Minibinder design against a UBC core domain-containing protein from Suessiales

Target sequence: MVSSSSSQGSRQASQVLMREMRSLMALQGGDGDSKALEIEMVEDSLYHWSVKFAASAPHSSGLAAVVMDVMFPDSYPMAPPFIRVVRPRFLLHTGHITIGGSVCMQLLTPSGWLPSVSLENVFVSIRSEMIEGGGRIDFANSSRDYSVAESKEAFKRVAQRYGWMNT

Starting binder, 72 residues: ERWRLVGFVDLPLDGNRPLSALIFESPDGRKLFYLVLVYNDDDDDDDDIYRFDFVRDLDTGSFRFVRVRKLV

A model of the two together, with the target as the first chain:
């Protein structure tokens, strides 16, 4: 959306994203007293968030703070966001995190996405998958962030393996 | 630049649909902006979104209004 007024989808997506941010803040006490999630807007874009799962996040056994990058399509909520871990790196084959840091969940694919699902439920599901997948930090490489490029490549390979890339 | 979401305010300006303002702060705490949904009487469900920018006034320690602009 460059500044032309094909704005009904993008405008509506922006409203939905603002309401989702408000809901996320309200569920955490409204004024940030007890934060399980820290949200930052990246490059002044409602469509690009940095989300940190705080170290005090409930049910977070064996995981430290995890920084996620969340990129929303212009058609949100009709299409899923692309969600990836930025840091720390996970040991391979743990936590349902791909070799490139993308989140390997059917919910986050076109075939499995439900437009009515809240972002709170999405984030809770990601944490649950990390725990169920035995997620563990790769301490030897924990100072080296995942890149966007390796995340997208890994997600593409996983989606191909499960037949999720068909458009 | 990264902006931390630090809070929100619900503003019952029209009484029927409360408006919401999201509050964002720069990492150094010197800048702040609000994103505000504003009810549009003539439009069914398409609220307008405005951004209000503020900077910290070093003399008073309060935030001083800089500008407002309508986003989409």
């Amino acid at each position: 959306m460059v500044s032309s007024s094909s704005s009904q989808g993008s405008r509506q997506a922006s409203q939905v994203l603002m309401r989702e941010m408000r809901s996320l803040m309200a569920l955490q006490g409204g004024d940030g007293d007890s934060k399980a999630l820290e949200i930052e807007m990246v490059e002044d874009s409602l469509y690009h968030w940095s989300v940190k799962f705080a170290a005090s996040a409930p049910h977070s056994s064996g995981l430290a703070a995890v920084v996620m990058d969340v990129m929303f399509p212009d058609s949100y909520p009709m299409a899923p966001p692309f969600i990836r871990v930025v840091r720390p790196r996970f040991l391979l084959h743990t936590g349902h995190i791909t070799i490139g840091g993308s989140v390997c969940m059917q919910l986050l694919t076109p075939s499995g996405w439900l437009p009515s699902v809240s972002l709170e439920n999405v984030f809770v599901s990601i944490r649950s998958e990390m725990i169920e997948g035995g997620g563990r930090i790769d301490f030897a490489n924990s100072s080296r962030d995942y890149s966007v490029a390796e995340s997208k490549e890994a997600f593409k390979r996983v989606a191909q393996r499960y037949g999720w890339m068909n458009t | 630049e990264r902006w931390r979401l630090v809070g929100f305010v619900d503003l019952p300006l029209d009484g029927n649909r409360p408006l919401s303002a999201l509050i964002f702060e720069s990492p150094d705490g010197r800048k702040l902006f609000y994103l505000v949904l504003v009810y549009n009487d003539d439009d069914d469900d398409d609220d307008d979104i405005y951004r209000f920018d503020f900077v910290r006034d070093l003399d008073t320690g309060s935030f001083r209004f800089v500008r407002v602009r309508k986003l989409v």

The site on the target combined a helical face, running from R11 to A26, with a strand, E38 to V42, and the loop after it. Target M18, M21, M25 and M41 formed a hydrophobic surface, bordered by arginines on the helix and acidic residues on the strand and loop. The starting binder paired its first strand with the target strand through backbone hydrogen bonds and laid its sheet over the methionines.

All structures and binding effects here were computational predictions, with no experimental measurement behind them. In each trial, a script made replacements in the best binder so far, called the reference. Residues belong to the binder unless marked as the target's.

1. I to K at position 49 gave a poorer predicted binder. I49, on the fourth strand, had packed against target S14 and M18, whereas lysine only grazed target S14. A charged side chain was probably a poor substitute for hydrophobic cover over the methionine.

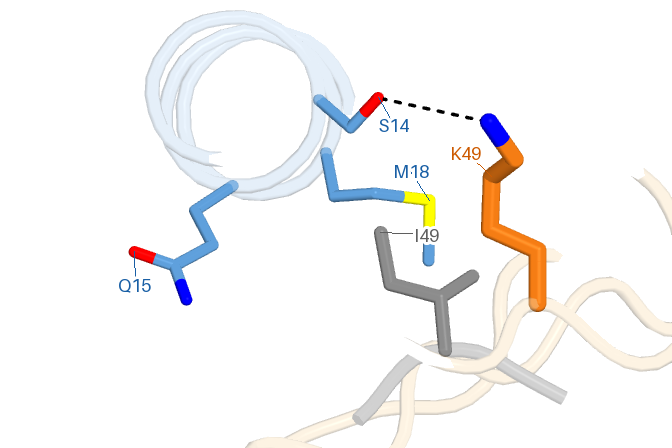
I to K at position 49, with the old side chain gray, the new one orange, and target S14, Q15 and M18 blue. These views use one predicted model apiece and draw its polar contacts as dashes; a bond that most other predictions lack is treated as absent in the text.

2. D to E at position 45 left predicted binding about the same, and the reference stood. This loop residue traded a glancing contact with target Q15 for one with target R11. The longer acid kept its charge and found no firm partner.

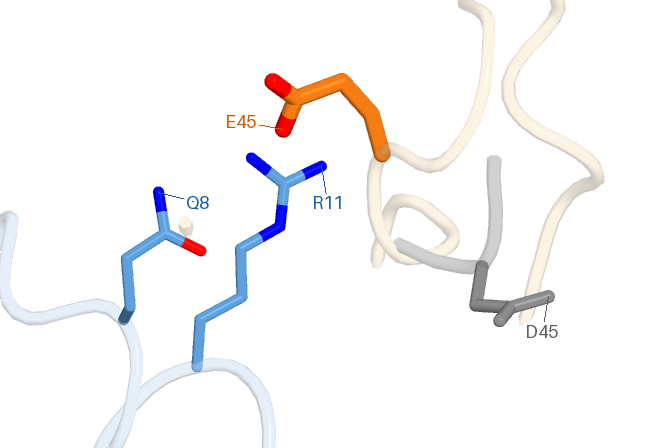
D to E at position 45 near target Q8 and R11, with the old binder laid onto the new pose.

3. R to E at position 2 and L to E at position 35 made a far poorer predicted binder. R2 had formed a salt bridge with target E40 and a hydrogen bond to target S50, while L35 had rested on target M18 and L46. The variant could not be placed reliably, so its contacts were unknown. Charge repulsion and burial of an acid were both plausible causes.

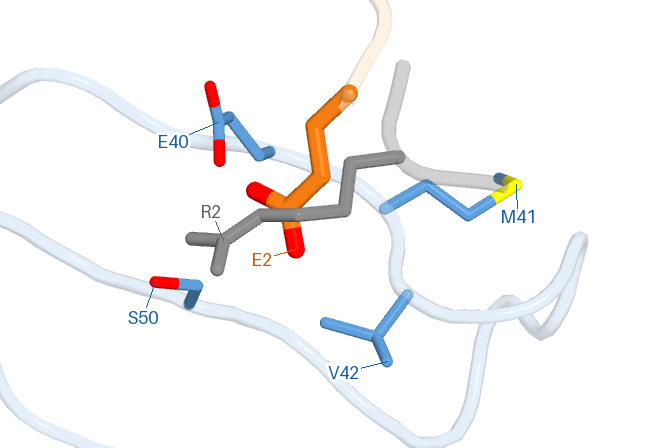
R to E at position 2 near target E40, M41, V42 and S50, with the variant laid onto the earlier pose.

4. R to K at position 4 and S to I at position 20 produced a better predicted binder, which became the reference. R4 had packed against target E40, while lysine only skimmed that strand. On the binder's second strand, S20 had hardly reached the helix, but isoleucine packed against target R19 and R22. The hydrocarbon stems of these arginines may have suited a nonpolar neighbor, though neither replacement was tested alone.

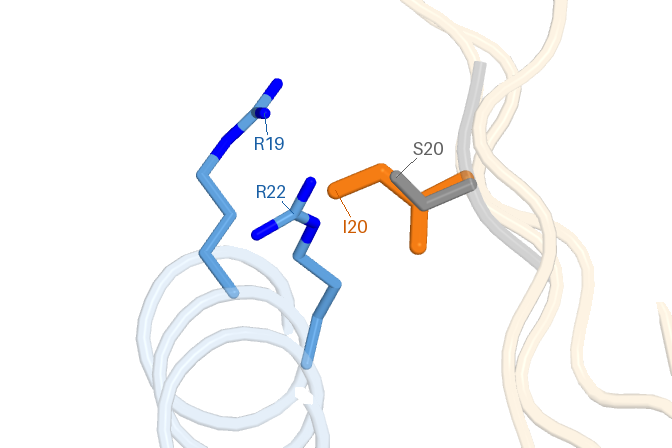
S to I at position 20, with target R19 and R22.

5. With R to E at position 2 and D to N at position 46, the design was a poorer predicted binder. E2 still lay against target E40, but like charges replaced the salt bridge, and the hydrogen bond to target S50 disappeared. In the loop, N46 made closer contact with target R11 than aspartate had. Repulsion at position 2 seemed the likelier cost.

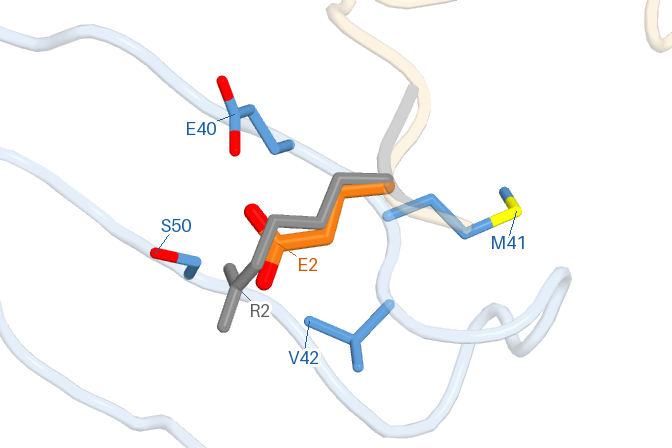
R to E at position 2, with target E40, M41, V42 and S50.

6. D to F at position 47 yielded a better predicted binder and was carried forward. This fourth-strand residue kept its backbone hydrogen bond to target R11 and its packing with target Q15, and now packed against that arginine too. Y39 also gained packing and a hydrogen bond with target Q15. The ring probably covered these long polar side chains more fully than aspartate could.

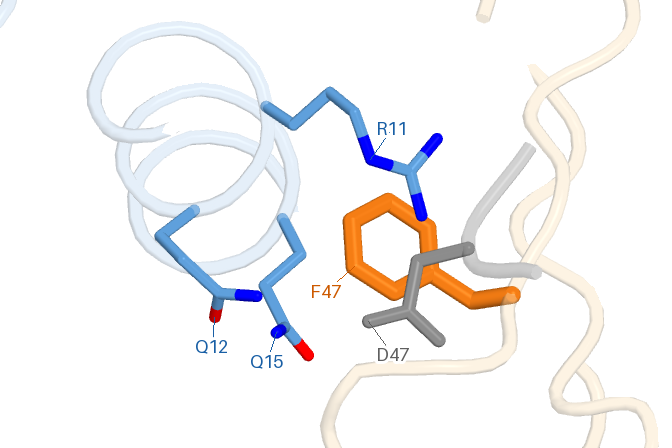
D to F at position 47, with target R11, Q12 and Q15.

7. A poorer predicted binder came from L to I at position 35 and F to G at position 47. I35, on the third strand, reached target M41 and L46 as well as M18. Glycine made backbone hydrogen bonds but lost the ring's packing, and Y39 lost its hold on target Q15. Those losses may have outweighed new salt bridges from D46 and D48 to target R11, although isoleucine could also have carried a cost.

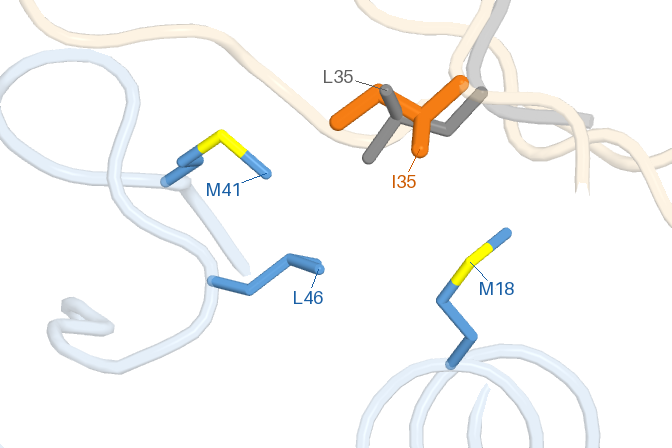
L to I at position 35, with target M18, M41 and L46.

8. V to F at position 72 gave a comparable predicted binder and was not kept. The terminal valine had only brushed target R11, while phenylalanine lay against target S10, R11 and S14. The contacts did not explain why this extra packing brought no gain.

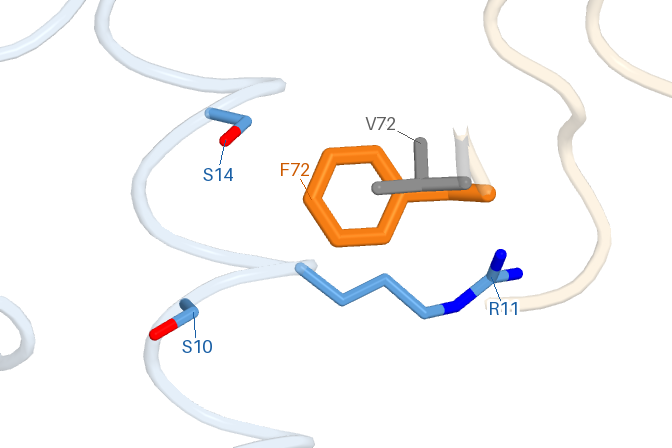
V to F at position 72, with target S10, R11 and S14.

9. F to W at position 24 made a poorer predicted binder. Both rings reached from the second strand to target M21 and M41. With tryptophan, however, L5 lost its packing with target M21, as did R2 with target E40, suggesting that the larger ring crowded the first strand.

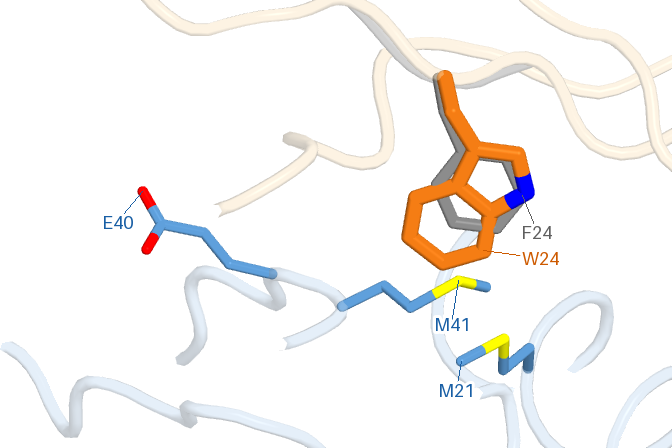
F to W at position 24, with target M21, E40 and M41.

10. After R to V at position 2, predicted binding was essentially unchanged, and arginine stayed. Valine packed against target E40 without the salt bridge or the hydrogen bond to target S50. Those polar contacts therefore appeared dispensable, perhaps helped by valine's preference for strands.

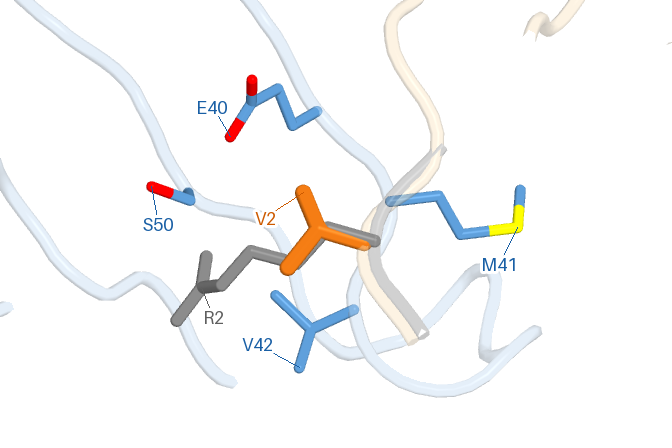
R to V at position 2, with target E40, M41, V42 and S50.

11. R to K at position 2 gave neither a better nor a poorer predicted binder, so the reference held. Lysine lost the salt bridge, kept the hydrogen bond, and packed against target E40, V42 and S50. The position seemed tolerant, with only the acid under suspicion.

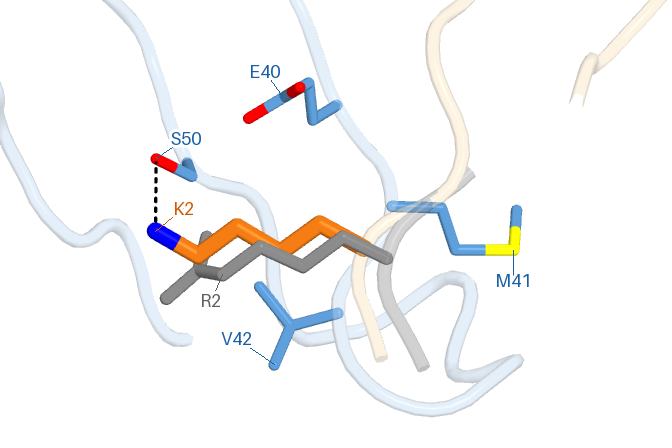
R to K at position 2, with target E40, M41, V42 and S50.

12. E to M at position 1 and L to A at position 19 made a better predicted binder, and both entered the reference. M1 kept the backbone pairing with target E43 and added another hydrogen bond to it through the binder backbone. Position 19 had no stable target contact before or after. Removing a negative charge beside the acidic target loop may have helped, but an indirect effect of alanine could not be excluded.

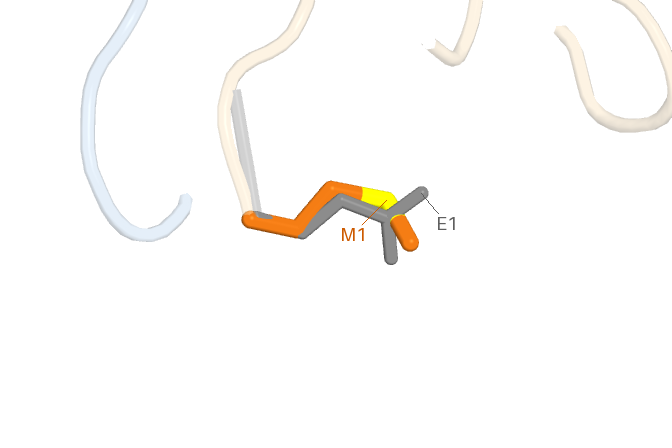
E to M at position 1, with no target residue close enough to be drawn.

13. Combining I to V at position 20 with L to Y at position 22 gave a far poorer predicted binder. The shorter valine lost contact with target R22. L22 had sat among target M18, M21 and R22, and tyrosine exchanged target M21 for M25. F8 also lost packing with target R22 and A26, and D10 lost its salt bridge to target R22. Together the replacements seemed to disturb the fit along the helix.

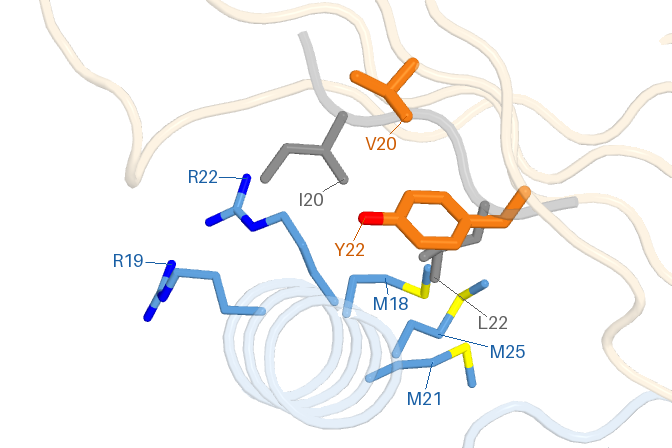
L to Y at position 22 and I to V at position 20, with target M18, R19, M21, R22 and M25.

14. M to N at position 1 produced a similar predicted binder and was not adopted. Asparagine preserved the backbone pairing with target E43, and a hydrogen bond to target D44 replaced the additional one. A hydrophobic side chain was apparently unnecessary here.

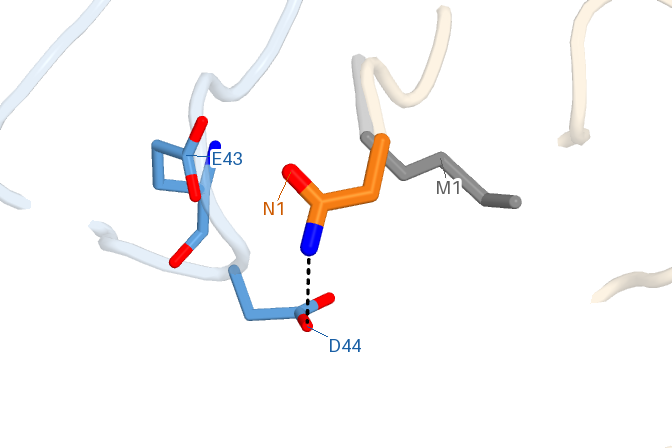
M to N at position 1, with target E43 and D44.

15. D to N at position 10 and F to M at position 33 resulted in a poorer predicted binder. Neutral N10 lost the salt bridge to target R22, while M33 still touched target M41 as the ring had. Packing also lapsed between F8 and target R22 and between L22 and target M18. Either the missing charge or the more flexible side chain could have been responsible.

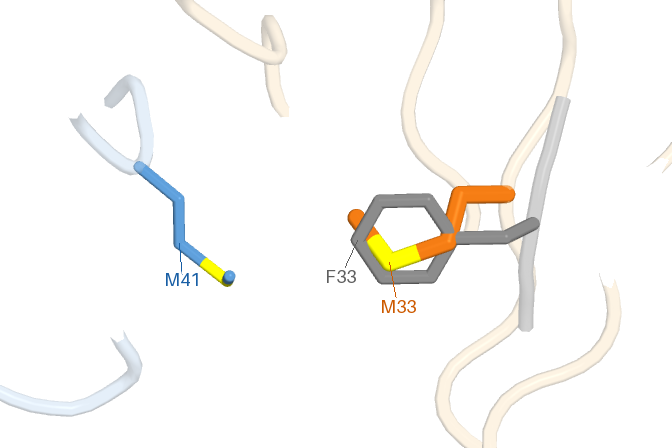
F to M at position 33, with target M41.

16. With F to R at position 8 and L to N at position 37, the design was a far poorer predicted binder. F8 had covered target R22, M25 and A26. Arginine lost the alanine contact and brought positive charge beside target R22, whose salt bridge with D10 disappeared. N37 kept contact with target M18 but lost target Q15. Repulsion and reduced hydrophobic cover probably outweighed new salt bridges from the binder's acidic loop.

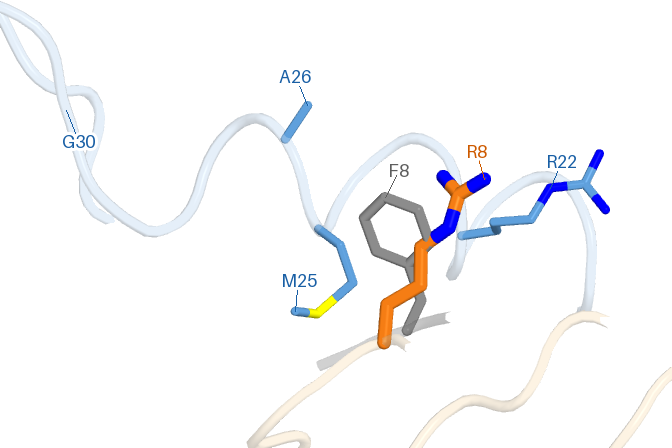
F to R at position 8, with target R22, M25, A26 and G30.

17. F to W at position 24, repeated on the current reference, again gave a poorer predicted binder. Tryptophan retained contact with target M21 and M41, and R2 once more lost its packing with target E40. The repeat supported the inference that space here was limited.

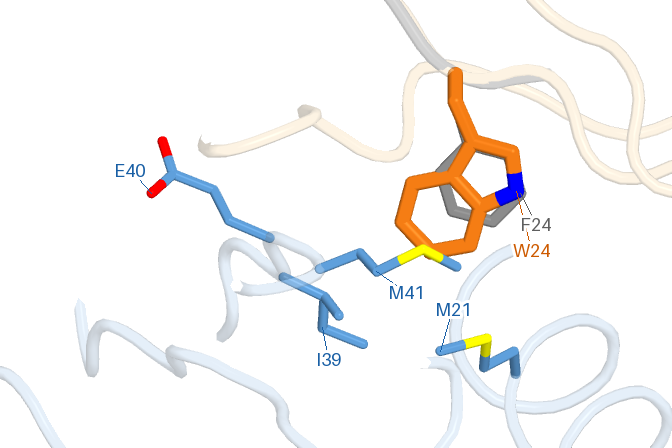
F to W at position 24, with target M21, I39, E40 and M41.

18. F to Y at position 33 and D to N at position 45 made a poorer predicted binder. Tyrosine stayed against target M41 and gained a hydrogen bond to target D44, while W3 lost its own to that residue. N45 preserved the hydrogen bonds to target R11 and Q12, but binder D44 lost a backbone bond to target Q15. The hydroxyl may merely have displaced an existing partner, though the two replacements were not separated.

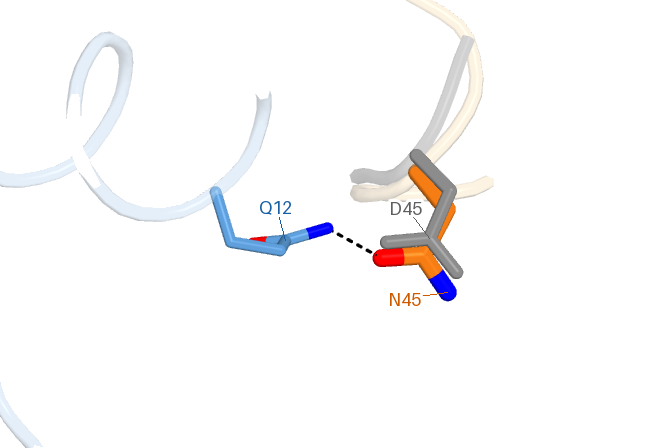
D to N at position 45, with target Q12.

The best design was the reference from trial 12, a far better predicted binder than the start. It carried E to M at position 1, R to K at position 4, L to A at position 19, S to I at position 20 and D to F at position 47.

Final binder: MRWKLVGFVDLPLDGNRPAIALIFESPDGRKLFYLVLVYNDDDDDDFDIYRFDFVRDLDTGSFRFVRVRKLV

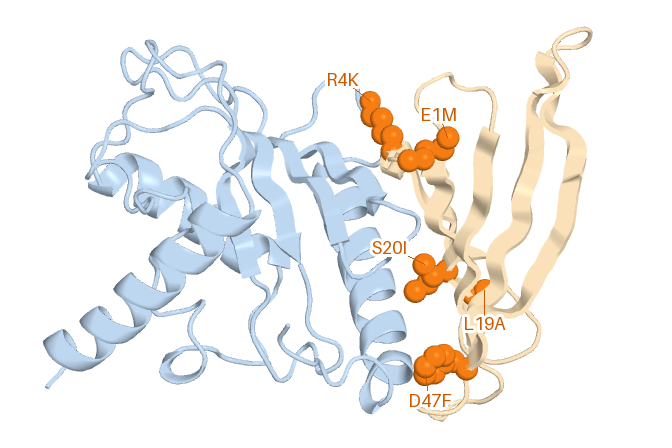
The final complex, with the target pale blue, the binder pale orange, and side chains that differ from the start as orange spheres.

The predictions favored a binder that paired its backbone at positions 1, 3 and 5 with target E43, M41 and I39, and covered the target methionines with nonpolar L5, F8, L22, F24, F33, L35, L37 and I49. Along the helix, they favored phenylalanine at 47 against target R11 and Q15, with Y39 hydrogen bonding nearby. Paired replacements gave less certain support to isoleucine at 20 and an acid at 10, both beside target R22. Positions 1 and 2 accepted several nonacidic side chains, and extra bulk at 72 added nothing evident. The predictions argued most directly against lysine at 49 and tryptophan at 24, and more tentatively against charged or polar replacements at 8, 22, 33, 35 and 37, or an acid facing target E40.